Interviewer: The target is a bacterial flavodoxin domain-containing protein.

Target sequence: MNKRNFLKSCLATSGVLLIPRKLLALDFFPTTNKVEWAILFGTWYGTTRHASVWISEGMYGMSDVLDVRENPDLSKYKHIIIGGAIRSGVVSNELQEYLTKHKAALKNKIRGLFAVCGNMRQPVTQEQYNVFIHNHLSQLVDSPGVPSKVFLGRITWGLMDPEVQKQMKSIPNMEEYDNLKRSECMDFGREVLQSIK

Starting binder: MEEFMTEEQREEYKKIIKELEELAEEAEKSGLAEILEREREERPATPPSPEEILEIVEDDEELKELLERILRKIEEFRELLRKVLS

Designer: Every structure and outcome here is a computed prediction, not a measurement.

Interviewer: The binder's Arg82 hydrogen-bonds to the target's Thr32 and the backbone of Lys34, and rests against that lysine. Would Arg82 to Phe be a step backward?

Designer: Yes, predicted binding worsens, and the mutant has no reliable placement. A phenyl ring cannot donate those hydrogen bonds, which probably explains the loss.

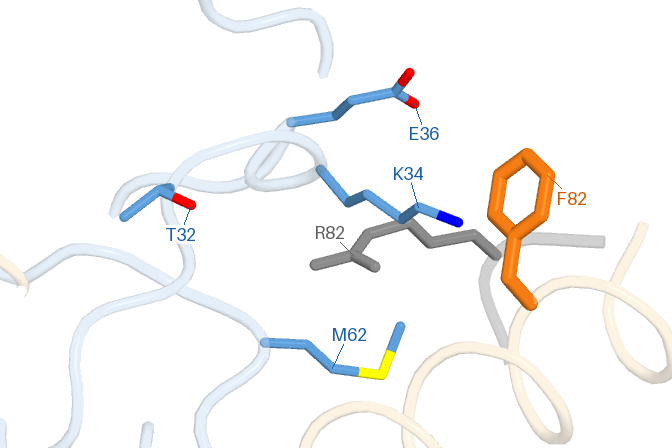
Arg82 to Phe near target Thr32 and Lys34, with the old side chain gray, the new one orange and target residues blue. Only one of the repeated predictions is pictured each time, with dashes for its possible hydrogen bonds; the text follows the consensus of the predictions, so the two can differ.

Interviewer: In the same fourth helix, Phe77 lies against the target's Leu17, Leu18, Ile19 and Tyr60. With Phe77 to Val, would the binder hold more firmly?

Designer: No, less firmly in the prediction, and its position becomes uncertain. Valine is hydrophobic too, but presumably too small to cover that patch.

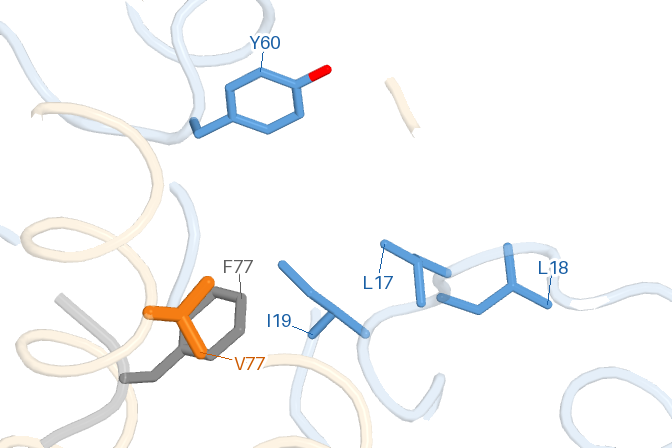
Phe77 to Val beside target Leu17, Leu18, Ile19 and Tyr60.

Interviewer: Pro47, in a binder loop, touches the target's Val53. Does Pro47 to Gln make it stick better?

Designer: Yes, predicted binding improves greatly. Gln47 hydrogen-bonds to the target's Ser56 and the backbone of Ser63 and Val65, and also leans on Val65. Its amide can both donate and accept hydrogen bonds, likely using partners that proline cannot. This mutant becomes the parent, the design that new swaps build on and are compared with.

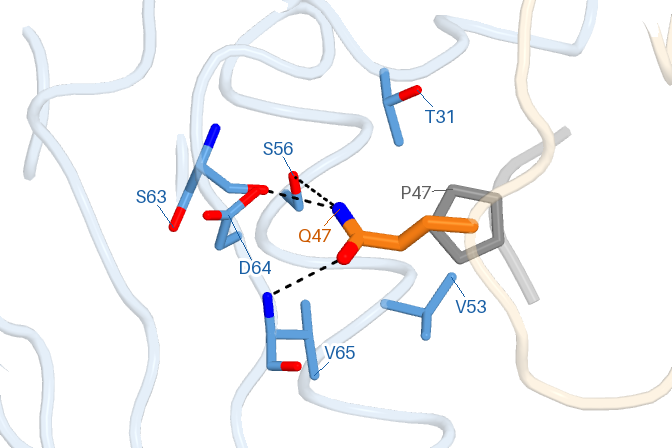
Pro47 to Gln among target Val53, Ser56, Ser63 and Val65.

Interviewer: Leu36, in the second helix, sits against the target's Phe28. Is Leu36 to Asp an improvement on the parent?

Designer: No, a predicted step backward. Asp36 still meets Phe28, but brings a negative charge near the target's Asp27. Repulsion and a poorer match to the ring are plausible causes.

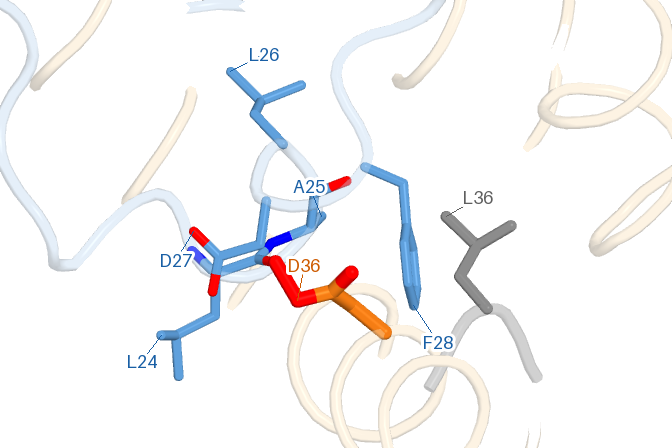
Leu36 to Asp near target Asp27 and Phe28.

Interviewer: Ile74, in the fourth helix, contacts the target's Phe29. Does binding survive Ile74 to Pro intact?

Designer: No, it is predicted to weaken sharply, with no dependable binding arrangement. Proline lacks the backbone hydrogen a helix needs, so it may distort a segment that carries many contacts.

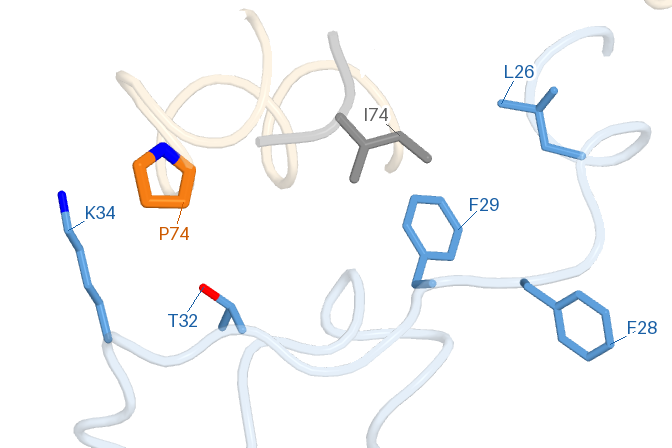
Ile74 to Pro, overlaid on the parent's pose, near target Phe28 and Phe29.

Interviewer: Gln47 has its hydrogen bonds to the target's Ser56, Ser63 and Val65. How would binding shift with Gln47 to Asp?

Designer: It is expected to weaken greatly, and no clear pose emerges. Aspartate is shorter, charged and unable to donate side-chain hydrogen bonds, so it probably cannot rebuild that network.

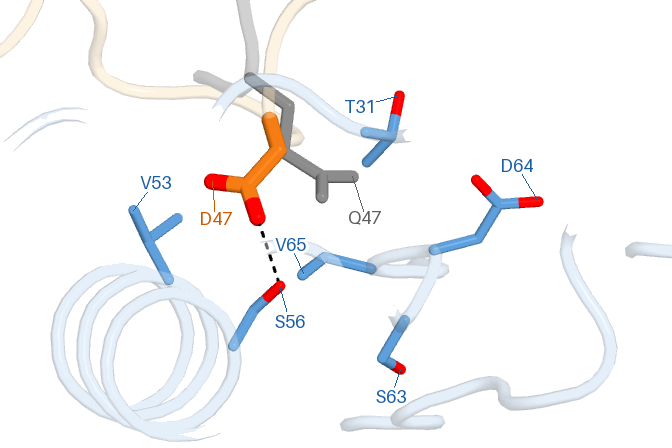
Gln47 to Asp near target Ser56, Ser63 and Val65.

Interviewer: Ile17, in the first helix, touches the target's Pro20, while Gln47 holds that same network. Would Ile17 to Asp with Gln47 to Tyr set the binder back?

Designer: Yes, predicted binding is far worse, and the placement is unreliable. A charge replaces a hydrophobic contact and a bulky ring replaces the amide. Either could be responsible.

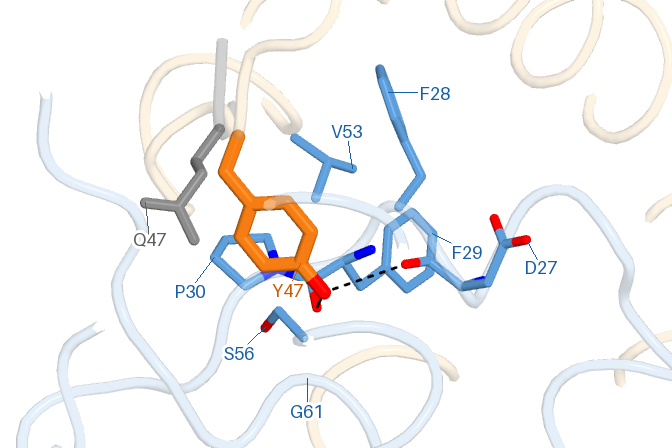
Gln47 to Tyr, with target Phe28, Val53 and Ser56.

Interviewer: Arg40, in the second helix, touches the target's Asp27, Phe28 and like-charged Arg182. Phe77 now contacts Tyr60 on the target. Would Arg40 to Lys with Phe77 to Val give a firmer hold?

Designer: No, the computed hold is looser. Lys40 keeps touching Phe28 and forms a salt bridge with Asp27, and Val77 still reaches Tyr60, so the contacts explain little. Valine is suspect because it hurt alone on the starting binder, but lysine's share is unknown.

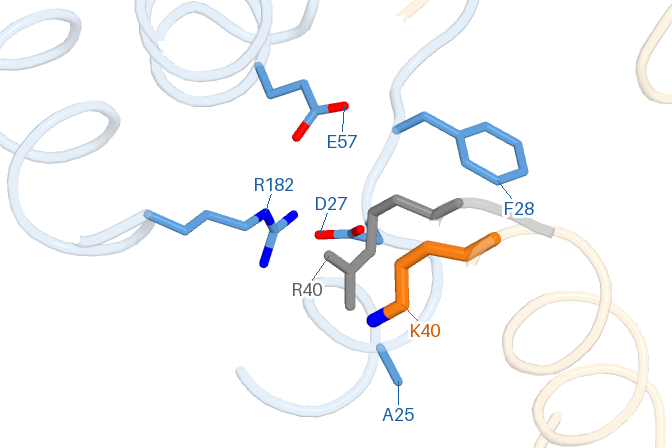
Arg40 to Lys near target Asp27, Phe28 and Arg182.

Interviewer: Pro48, in the loop, makes a backbone-to-backbone hydrogen bond with the target's Thr31. Does Pro48 to Phe help the binder stick?

Designer: Yes, predicted binding improves. Phe48 keeps that bond and settles against the target's Phe28, while the binder's Arg40 loses its contact with the target's Arg182. Aromatic packing and less repulsion may both contribute. This is the new parent.

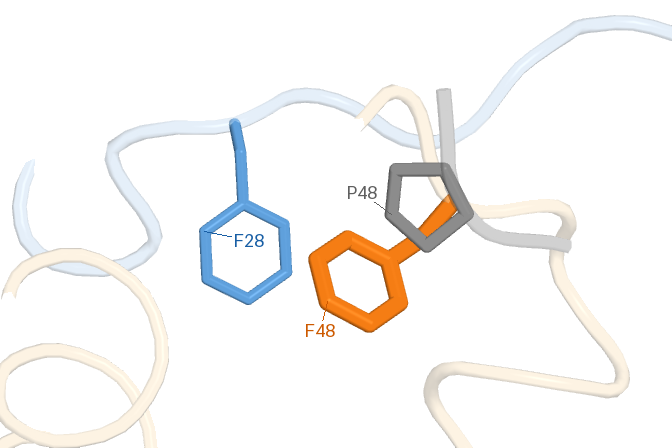
Pro48 to Phe beside target Phe28.

Interviewer: Glu28, in the binder's first helix, has no consistent target contact in this parent. Does Glu28 to Arg improve on it?

Designer: No, the two are predicted to be roughly equal. Arg28 only grazes the target's Lys22 and Leu23, probably too lightly for the charge reversal to matter. The parent keeps glutamate.

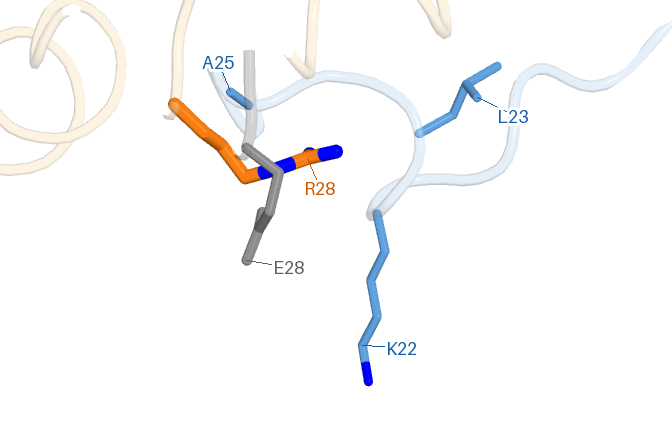
Glu28 to Arg near target Lys22 and Leu23.

Interviewer: Ile17 now brushes the target's Leu18, Ile19 and Pro20, and Leu85, late in the fourth helix, rests on the target's Leu193. Does binding withstand Ile17 to Glu with Leu85 to Glu?

Designer: No, it weakens severely in the prediction, and the binder shifts. Glu17 skims Leu18 and Pro20, Glu85 meets the target's Ile196, and the binder's Phe77 and Leu81 lose the target's Leu17. Charges likely suit these hydrophobic surroundings poorly, though the two swaps cannot be separated.

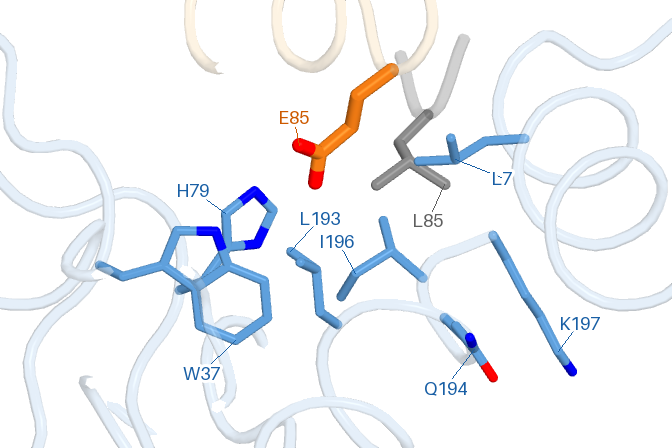
Leu85 to Glu near target Leu193 and Ile196.

Interviewer: Here Arg40 touches the target's Asp27 and Phe28 and forms a salt bridge with its Glu57. Glu75, in the fourth helix, hydrogen-bonds to the target's Thr32. How would binding respond to Arg40 to Leu with Glu75 to Thr?

Designer: It is expected to fall steeply, with no trustworthy pose. Leucine cannot form a salt bridge, and threonine may be too short to reach Thr32. Either loss, or both, could matter.

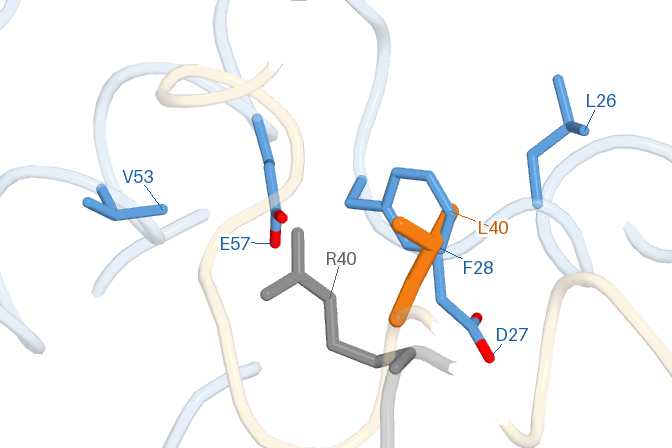
Arg40 to Leu, overlaid on the parent's pose, near target Asp27, Phe28 and Glu57.

Interviewer: Ile53, in the third helix, lies on the target's Phe28 and Pro30, and the binder's Glu28 still lacks a regular partner. Would Glu28 to Arg with Ile53 to Trp be a step backward?

Designer: No, a predicted step forward. Trp53 covers the same two residues, while Arg28 skims the target's Lys22, Leu23 and Ala25. Arginine alone changed little, so tryptophan probably drives the gain, perhaps by offering both rings a broader surface. Both swaps enter the parent.

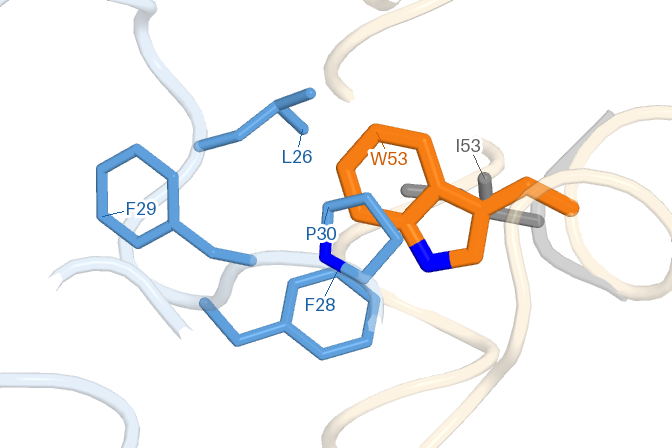
Ile53 to Trp beside target Phe28 and Pro30.

Interviewer: Arg28 has those light contacts, and the terminal Ser86 makes a backbone hydrogen bond to the target's Lys197. With Arg28 to Tyr and Ser86 to Tyr, would the grip be firmer?

Designer: No, far looser by prediction. Tyr28 meets the target's Leu26, and Tyr86 hydrogen-bonds to its Trp37 and touches Ile196. But the binder's loop contacts rearrange, and Gln47 loses the target's Thr31 and its bond to Ser63. That may outweigh the new contacts, though neither tyrosine can be singled out.

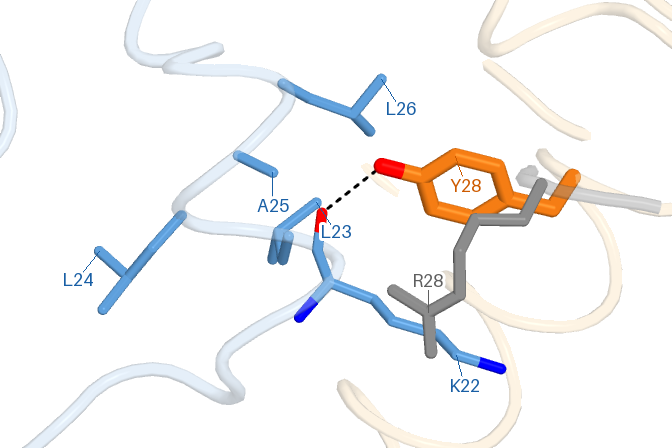
Arg28 to Tyr near target Lys22, Leu23, Ala25 and Leu26.

Interviewer: Ile74 still rests on the target's Phe29. Does Ile74 to Thr make the binder stick better?

Designer: No, it makes predicted binding worse. Thr74 keeps the contact, but a smaller, more polar side chain is presumably a poorer partner for the ring.

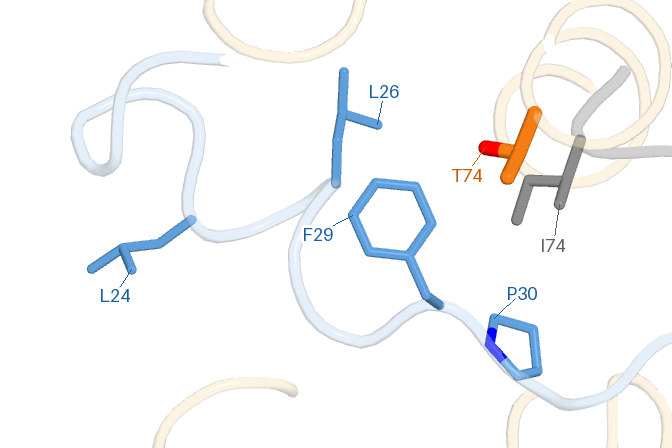
Ile74 to Thr beside target Phe29.

Interviewer: Leu36 touches the target's Phe28, and Ser49, in the loop, grazes its Pro30 and Thr31. Is Leu36 to Phe with Ser49 to Thr an improvement?

Designer: No, they come out about level with the parent in the prediction. Both new residues keep the same partners, probably because each preserves the old one's character. Neither is carried forward.

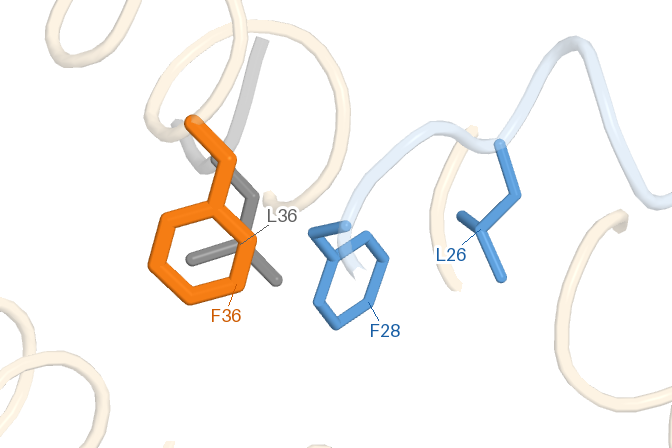
Leu36 to Phe near target Leu26 and Phe28.

Interviewer: Pro50, in the third helix, sits against the target's Pro30. Does binding come through Pro50 to Gly intact?

Designer: Yes, predicted binding is about unchanged. Gly50 only brushes the target's Pro30 and Thr31, suggesting that proline's packing adds little. The parent stays as it is.

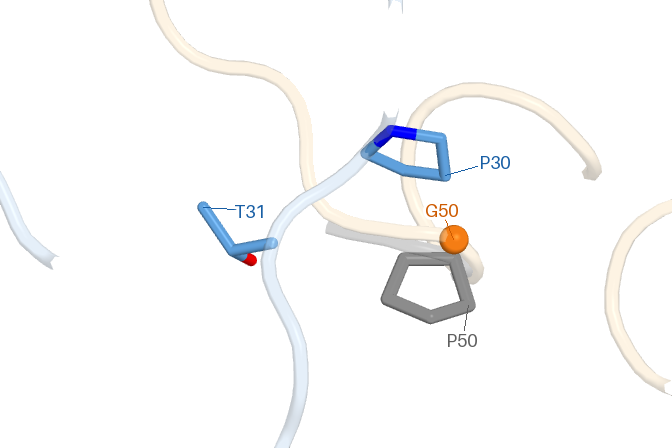
Pro50 to Gly near target Pro30 and Thr31.

Interviewer: Which design is best overall?

Designer: The one with Pro47 to Gln, Pro48 to Phe, Glu28 to Arg and Ile53 to Trp. It is predicted to bind far better than the starting binder, with a confidently modelled interface.

Its sequence: MEEFMTEEQREEYKKIIKELEELAEEARKSGLAEILEREREERPATQFSPEEWLEIVEDDEELKELLERILRKIEEFRELLRKVLS

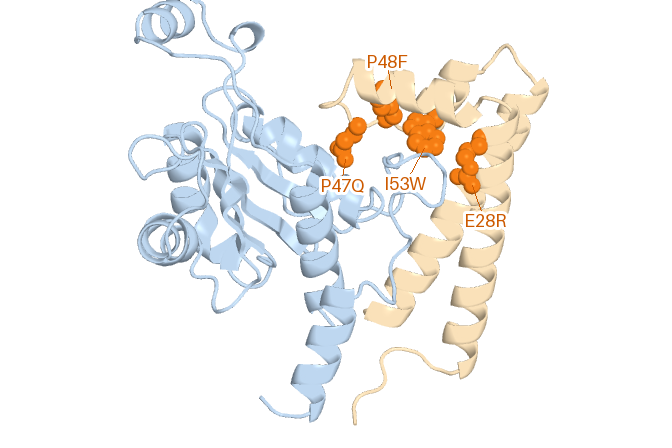
The final complex, with the target pale blue, the binder pale orange and side chains that differ from the start as orange spheres.

Interviewer: What does this target want from a binder?

Designer: The predictions favor hydrophobic cover for the target's loop at Phe28, Phe29 and Pro30. On the binder, that means leucine or phenylalanine at 36, tryptophan at 53 and isoleucine at 74. Phenylalanine is also preferred at 77, against the target's Tyr60, and at 48, although the lasting contact there is a backbone bond to the target's Thr31.

They also favor well-placed hydrogen bonds, from Gln47 to the target's Ser56, Ser63 and Val65, and from Arg82 to its Thr32 and Lys34. Arg40 and Glu75 look worth keeping, on the weaker evidence of paired swaps. Binder position 28 accepts glutamate or arginine, and 50 tolerates glycine.

The predictions argue against aspartate at 36 or 47, proline at 74, and smaller side chains at 74 or 77. Less certainly, they discourage acidic residues at 17 and 85, and added bulk that disturbs the contacts of Gln47.